The starting design was a 78-residue helical minibinder directed at a CENP-V/GFA domain-containing protein from Aspergillaceae. Every structure here was predicted, and every statement about binding was inferred from those models, with nothing measured.

Target sequence: MPTATCACNAVRIEFAEACVCHCLECRKSSGSTHGLNLIVPGVGFLISGNPTAFSYKANSGCRVNRYFCSKCGINLYSDAEGVPVKFVKSGAVDDLVLDECNPNIEFFVRRRPAWQGSITGAEQKDDM

Starting binder: GPIDEEEMSAMIGYFIYLIRMKDPRFNRLMKNNPEARREFYDLLFEAAEESGGDLKRFEELAEEAVRRIRRKYGLDDN

This is the structural model for those sequences.
Amino acid sequence: MPTATCACNAVRIEFAEACVCHCLECRKSSGSTHGLNLIVPGVGFLISGNPTAFSYKANSGCRVNRYFCSKCGINLYSDAEGVPVKFVKSGAVDDLVLDECNPNIEFFVRRRPAWQGSITGAEQKDDM
Amino acid sequence: GPIDEEEMSAMIGYFIYLIRMKDPRFNRLMKNNPEARREFYDLLFEAAEESGGDLKRFEELAEEAVRRIRRKYGLDDN
Repeated sequence: MPTATCACNAVRIEFAEACVCHCLECRKSSGSTHGLNLIVPGVGFLISGNPTAFSYKANSGCRVNRYFCSKCGINLYSDAEGVPVKFVKSGAVDDLVLDECNPNIEFFVRRRPAWQGSITGAEQKDDM
Repeated sequence: GPIDEEEMSAMIGYFIYLIRMKDPRFNRLMKNNPEARREFYDLLFEAAEESGGDLKRFEELAEEAVRRIRRKYGLDDN
């Protein structure tokens, strides 16, 4: 049974930076019109369960790991070599934590569907 | 190769996280001044493009962007 909340029970989100990204890769990896990612410290990051990693090299050459639950398929978080934070998928975060993570920016908003509104208070960025 | 859009947003988000934790006056400026915030994010996009995905180079350019904004908006301590 997929459960996003068990993946984040050990994560402190008070210090997270929340970002929305409308790029095609974030759309695909989130299974939505966009990705909502929470950036949290890697030190002390704990996850319950047994996530599986899919590893690849990004265009820059940086090694990236995407973690998901192999039993239910839920995407949980990503990390990258040399980067001391985790990029947690908002779908893996319980309600109490998520209420505290109002996004500060939407990236690549030219890709946002015309029927979807902007997030109140978030900076709107169109390009790279 | 050139960084993709996912890498761009990740690098910028990471740096914003770092600054939020280390510079309370800067964070307050970003929260309360939309023009300063837009200007800063524009500089971060430029830094990420110039870095080509090199995190160390990006951090150097992004830190210069912070210093530039701090000077412009009078945030440097005496």

The binder's first helix lay across the target's strands. Its Ser9, Ala10 and Ile12 met target Cys21, Phe87 and Phe107, while its Tyr14 and Tyr17 covered a patch around target Val85. Near the start of that helix, binder Glu5 formed salt bridges with target Arg110 and Arg111. The third helix ran along the target's C-terminal stretch, from Glu123 to Met128. This design was the first reference, the best so far against which each variant was compared.

## Variant 1

The edits were Glu7Gln, Ile12Leu and Asp42Tyr. Binder Glu7 had hydrogen-bonded to target Ser60, Ile12 had rested on target Phe107, and Asp42 had paired with target Lys125.

The variant's predicted engagement with the target faded sharply. It could not be placed reliably. Losing the acids may have weakened polar anchors on both helices, but no edit was isolated.

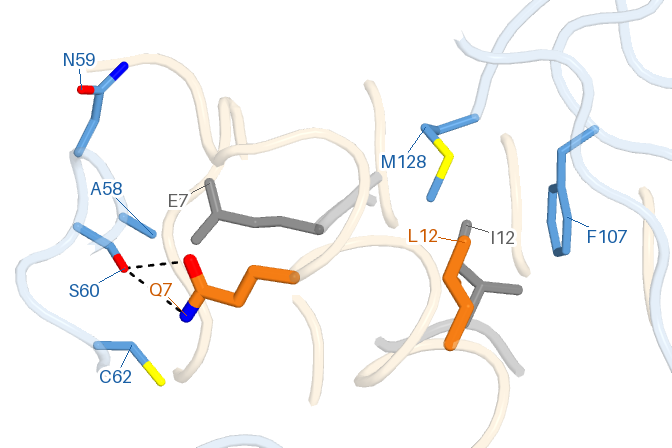
Glu7Gln and Ile12Leu near target Ser60 and Phe107, with old side chains gray, new ones orange and target residues blue. In every panel, a dashed line is a polar contact in that particular model; the text follows the consensus of the predictions, so the two can differ.

## Variant 2

Asp4Leu and Gly52Leu changed binder loop residues that had only grazed target Asn59 and Ser60, respectively.

Note on this pair: predicted binding went far down. The model settled on no dependable arrangement, and such faint original contacts did not explain the loss. Glycine allows backbone angles that leucine disfavors, so the binder's own shape may have suffered.

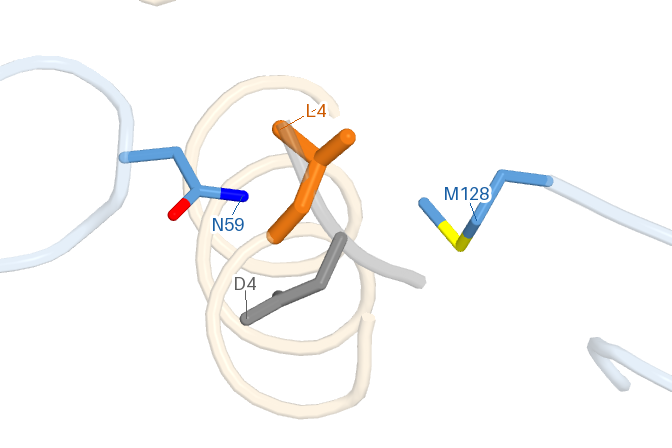
Asp4Leu with target Asn59 and Met128.

## Variant 3

Glu5Asp, Ala10Met and Leu55Tyr came together. Binder Glu5 had lain against target Cys23 and Phe108 while reaching the arginines. Ala10 had touched target Phe87, and Leu55 had brushed target Gly82 and Val83.

This trio was flagged as probably looser than the reference in the prediction. Its placement was uncertain. Aspartate keeps the charge but is one carbon shorter, and may have fallen short of the arginines, although either bulky edit could also have contributed.

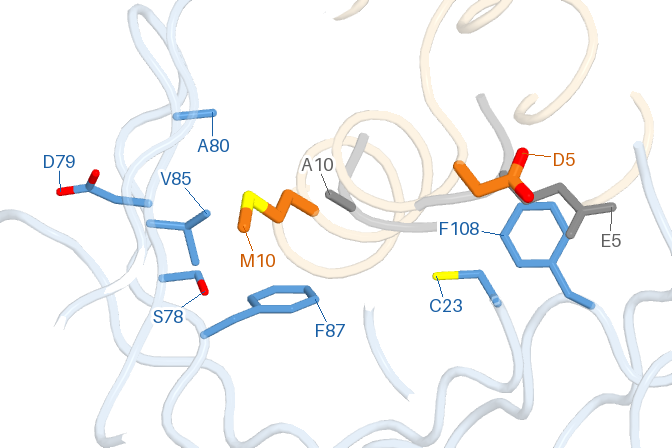
Glu5Asp and Ala10Met near target Cys23, Phe108 and Phe87.

## Variant 4

The edits were Met8Ala, Ser9Met and Ile16Leu. Binder Met8 had contacted target Phe108 and Met128, Ser9 target Cys21 and Phe107, and Ile16 target Glu17.

The three together gave essentially no change in predicted binding, and the reference stayed. Ala8 lost target Phe108, Met9 added target Cys19, and Leu16 still met target Glu17. Lost and gained nonpolar contact may have cancelled out.

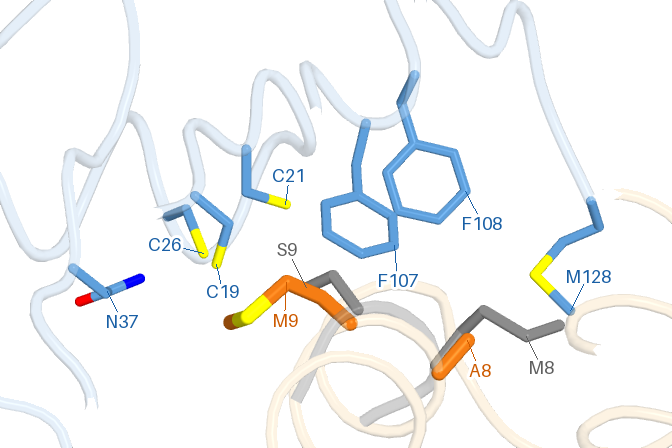
Ser9Met and Met8Ala among target Cys19, Cys21, Phe107 and Phe108.

## Variant 5

Asp4Glu lengthened a binder residue at the edge of target Asn59. Tyr17Met replaced a ring that had covered target Phe15, Ile39, Pro41 and Val85.

The computed call was no real difference. Glu4 settled against target Asn59 but approached the like-charged target Glu25. Met17 kept target Ile39 and Val85, exchanging Phe15 and Pro41 for Glu17 and Val40. A flexible nonpolar chain could apparently stand in for the ring. Neither edit was kept.

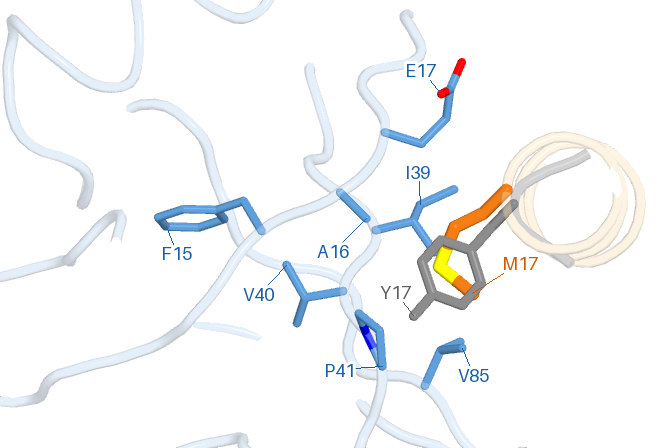
Tyr17Met beside target Ile39, Val40, Pro41 and Val85.

## Variant 6

Asp4Gln accompanied Tyr14Phe and Tyr17Phe. Binder Asp4 had skimmed target Asn59, Tyr14 had lain over target Val83, Pro84 and Val85, and Tyr17 had occupied the adjoining patch.

Engagement likely faded a great deal, according to a prediction that found no secure docking. Both rings lost their hydroxyls, but neither had shown a hydrogen bond to the target, so the contacts left this result unexplained.

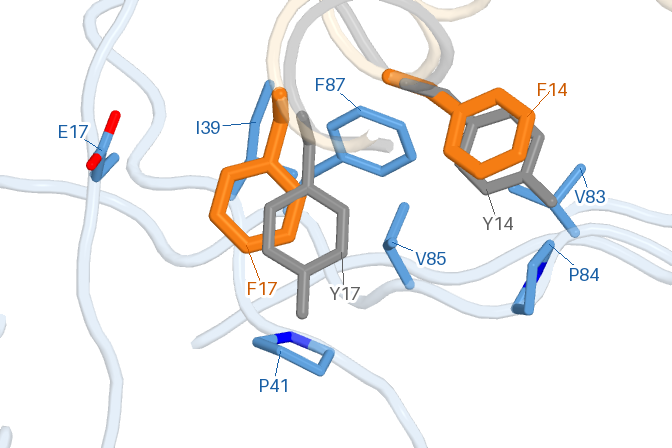
Tyr17Phe and Tyr14Phe near target Ile39, Pro41, Val83 and Val85.

## Variant 7

The edits were Pro2Glu, Glu7Phe and Met21Leu. The backbone of binder Pro2 had hydrogen-bonded to target Asn59, Glu7 had engaged target Ala58 and Ser60, and Met21 had touched target Phe15.

Note on these edits: modelled binding went down, and the binder's position became unclear. Phenylalanine could not reproduce Glu7's hydrogen bonds, a plausible cost, though removing proline's rigidity may also have mattered.

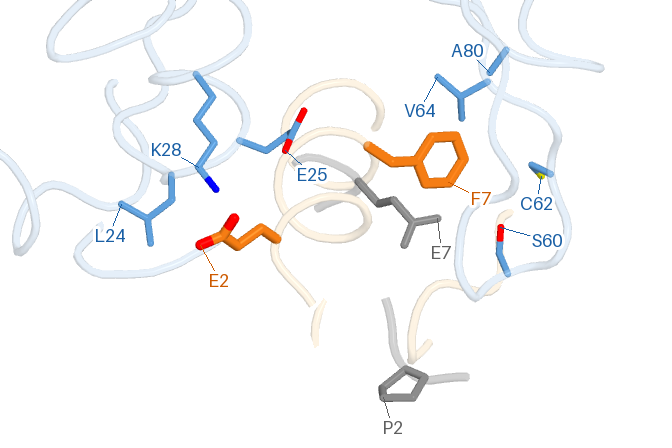
Glu7Phe and Pro2Glu with target Glu25, Ser60 and Val64.

## Variant 8

Glu5Asn and Glu7Asp shortened the binder residues that had held the target's arginine pair and Ser60, respectively.

This pair was flagged as probably much looser than the reference, with no trustworthy complex predicted. Asn5 lacked the charge for salt bridges, while Asp7 kept its charge with less reach. Both anchors may have slipped at once.

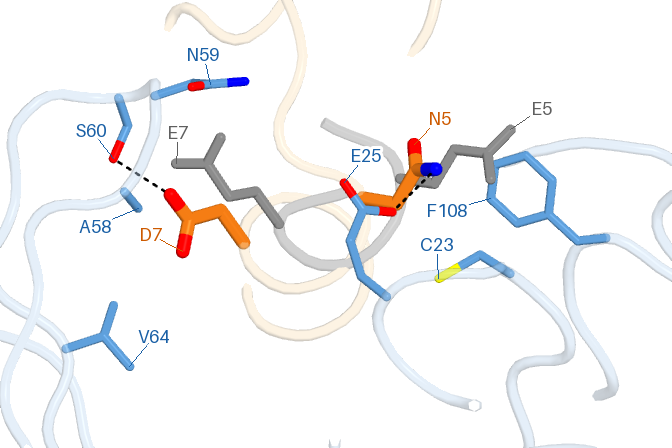
Glu5Asn and Glu7Asp near target Cys23, Ser60 and Phe108.

## Variant 9

Glu5Tyr replaced the binder's partner for target Arg110 and Arg111. Gly13Ser added a side chain where the first helix passed lightly over target Glu17, Cys19 and Ile39.

The pair made a much worse predicted binder, without a well-defined position. Tyrosine could not supply the negative charge, and serine may have crowded a close approach to the target.

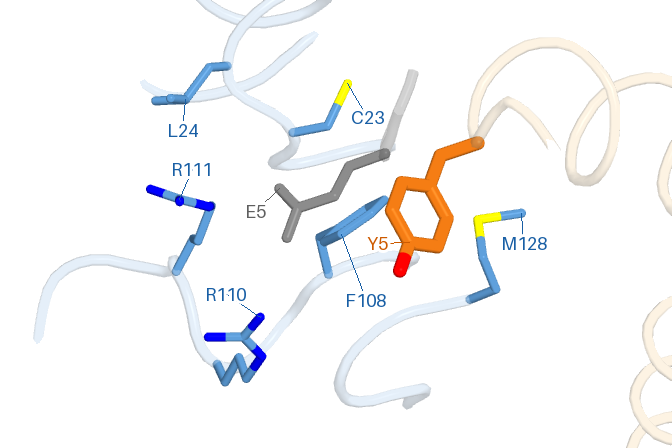
Glu5Tyr beside target Phe108, Arg110 and Arg111.

## Variant 10

The edits were Ser9Met, Ala10Phe and Ile16Glu. Small binder residues Ser9 and Ala10 had faced target Cys21, Phe107 and Phe87, and Ile16 had leaned on target Glu17.

The computed call was better, and all three edits entered the new reference. Met9 extended to target Cys19 and Phe87, Phe10 added target Val64 and Ser78, and Glu16 just reached target Asn104. Binder Arg37 lost its salt bridge to target Glu123. The larger side chains probably filled spare room on a largely nonpolar surface. Met9 had brought no net gain in variant 4, so Phe10 or the combination may have mattered more.

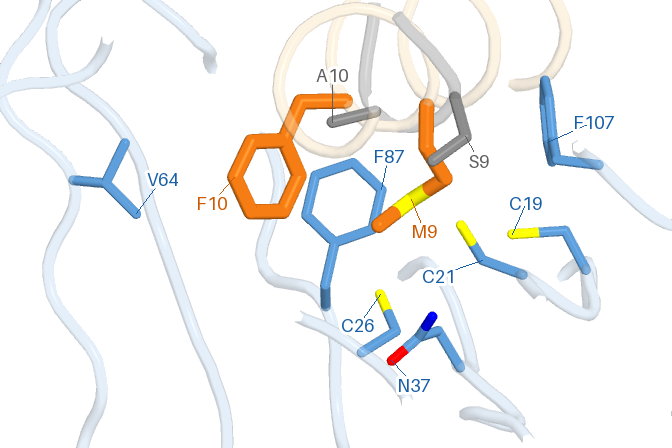
Ser9Met and Ala10Phe among target Cys19, Val64, Phe87 and Phe107.

## Variant 11

Phe10His, Arg20Lys and Leu55Ile were combined. In the reference, binder Phe10 sat against target Val64, Ser78 and Phe87, Arg20 grazed target Asn104, and Leu55 met target Gly82 and Val83.

Predicted engagement likely faded. His10 hydrogen-bonded to target Ser78 but lost Val64, Lys20 paired with target Glu17, and Ile55 retained only target Val83. Binder Arg38 also lost its salt bridge to target Glu123. The new polar contacts may not have repaid the loss of a hydrophobic ring.

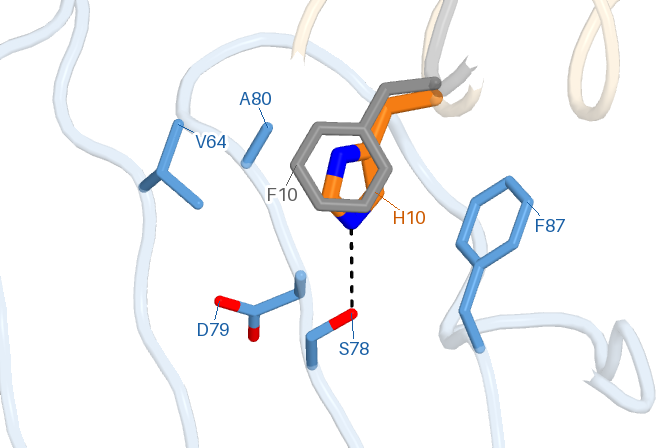
Phe10His with target Val64, Ser78, Ala80 and Phe87.

## Variant 12

Asn27His altered a second-helix binder residue with no lasting target contact. Leu55Ile altered the binder's contact with target Gly82 and Val83.

Note on this pair: predicted binding went up, and both edits were carried forward. His27 hydrogen-bonded to target Glu17, while Ile55 only brushed its neighbors. Binder Ile3 and Asp4 also settled against target Met128 and Asn59. The new hydrogen bond was a plausible contributor, though its effect was not tested alone.

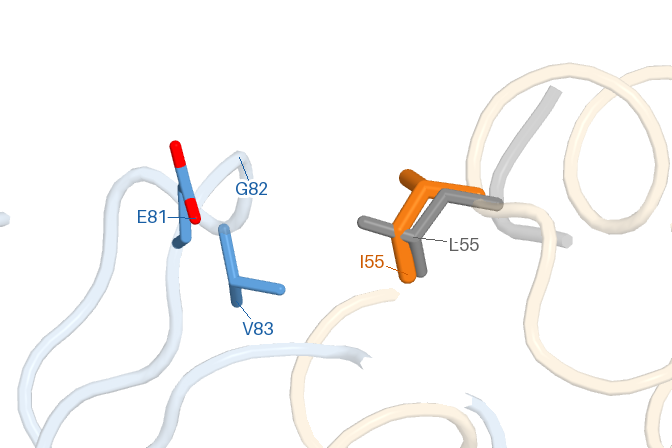
Leu55Ile near target Glu81, Gly82 and Val83.

## Variant 13

The edits were Arg20Trp, Lys31Gln and Asp42Glu. In this reference, binder Arg20 touched target Phe15 and paired with target Glu17, Lys31 hydrogen-bonded to target Asn104, and Asp42 paired with target Lys125.

The variant was flagged as probably far looser in the model. Trp20 lay against target Asn104, Gln31 lost steady contact, and Glu42 hardly reached target Lys125. Binder His27 also let go of target Glu17. The combined loss of polar links was the likely cause.

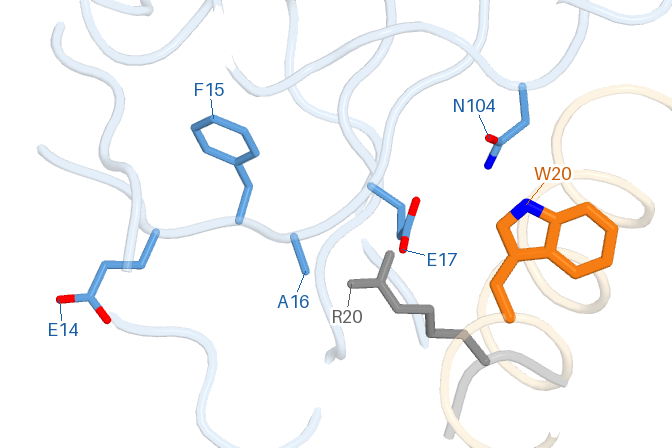
Arg20Trp with target Phe15, Glu17 and Asn104.

## Variant 14

Glu6Asp, Glu16Arg and Arg20Tyr came together. Binder Glu6 and Glu16 had hydrogen-bonded to target Tyr56 and Asn104, respectively, despite sitting near target Glu25 and Glu17. Arg20 had formed a salt bridge with target Glu17.

These edits gave a far worse predicted binder that could not be docked with any certainty. Arg16 might have relieved charge repulsion, but disrupting the existing polar contacts may have cost more.

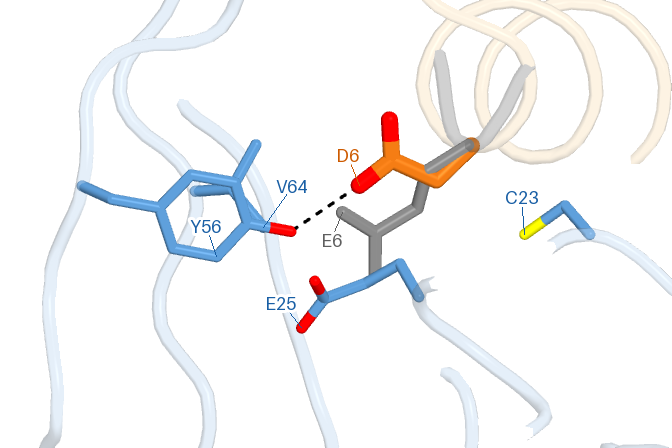
Glu6Asp near target Glu25 and Tyr56.

## Variant 15

The edits were Ile12Val, Tyr17Trp and Glu49Ile. Binder Ile12 had rested on target Phe107, Tyr17 now covered target Pro41 and Val85, and Glu49 had grazed target Met128.

The computed call was better, making this the reference. Trp17 added target Glu17 and Ile39, while Val12 and Ile49 kept their predecessors' contacts. The backbone of binder Gly1 and Pro2 gained hydrogen bonds to target Asn59, although His27 lost its bond to target Glu17. The broader ring probably helped by covering more surface, but it was not isolated.

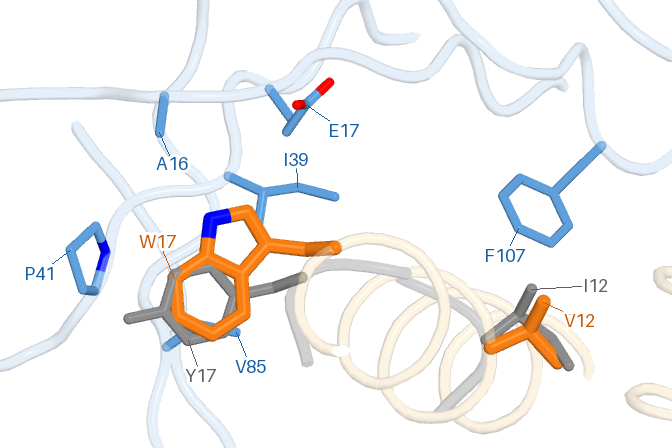
Tyr17Trp and Ile12Val near target Ile39, Pro41, Val85 and Phe107.

## Variant 16

Glu5Gln neutralized the binder residue that had paired with target Arg110 and Arg111 and touched target Cys23, Phe108 and Met128. Val12Ile restored the original binder residue against target Phe107.

Predicted engagement likely faded steeply. Gln5 kept the nonpolar contacts but lost the salt bridges, and Ile12 still met target Phe107. Binder Asp4, Glu7 and Glu16 also lost hydrogen bonds. Since Ile12 had been tolerated in earlier references, the missing charge was the likelier cause.

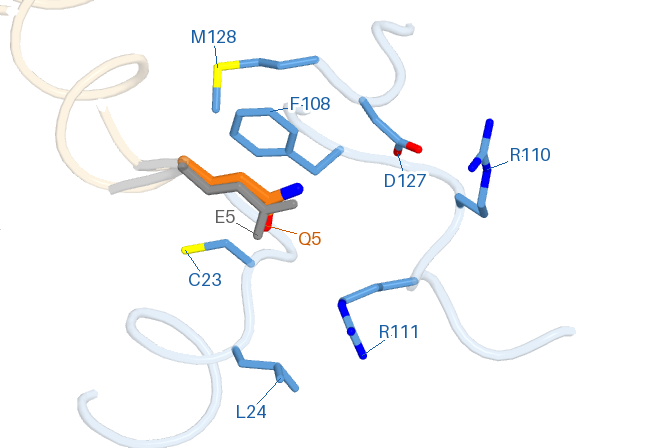
Glu5Gln beside target Phe108, Arg110 and Arg111.

## The final design and the target's preferences

Variant 15 was the best overall, with a confidently modelled interface and far better predicted binding than the start. It carried Ser9Met, Ala10Phe, Ile12Val, Ile16Glu, Tyr17Trp, Asn27His, Glu49Ile and Leu55Ile.

Final binder: GPIDEEEMMFMVGYFEWLIRMKDPRFHRLMKNNPEARREFYDLLFEAAIESGGDIKRFEELAEEAVRRIRRKYGLDDN

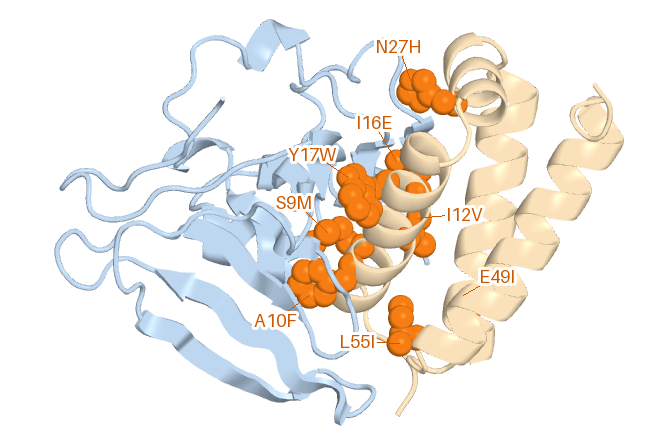
The whole final complex, with the target pale blue, the binder pale orange and side chains that differ from the start as orange spheres.

Because edits always came in groups, each preference remained an inference. The predictions favored a first helix with large nonpolar side chains: Met9 toward target Cys19 and Phe107, Phe10 toward target Val64 and Phe87, and Trp17 over target Ile39, Pro41 and Val85. Binder Val12 and Tyr14 completed that face.

Around this core, they favored full-length glutamates at binder position 5, for target Arg110 and Arg111, and position 7, for target Ser60. Every variant that changed either fared worse. They also favored keeping binder Arg20 near target Glu17 and Asn104, and Asp42 opposite target Lys125. They disfavored shortening or neutralizing the glutamate anchors, putting a polar ring at position 10 or an aromatic one at position 20, and, less certainly, replacing binder Gly13 or Gly52.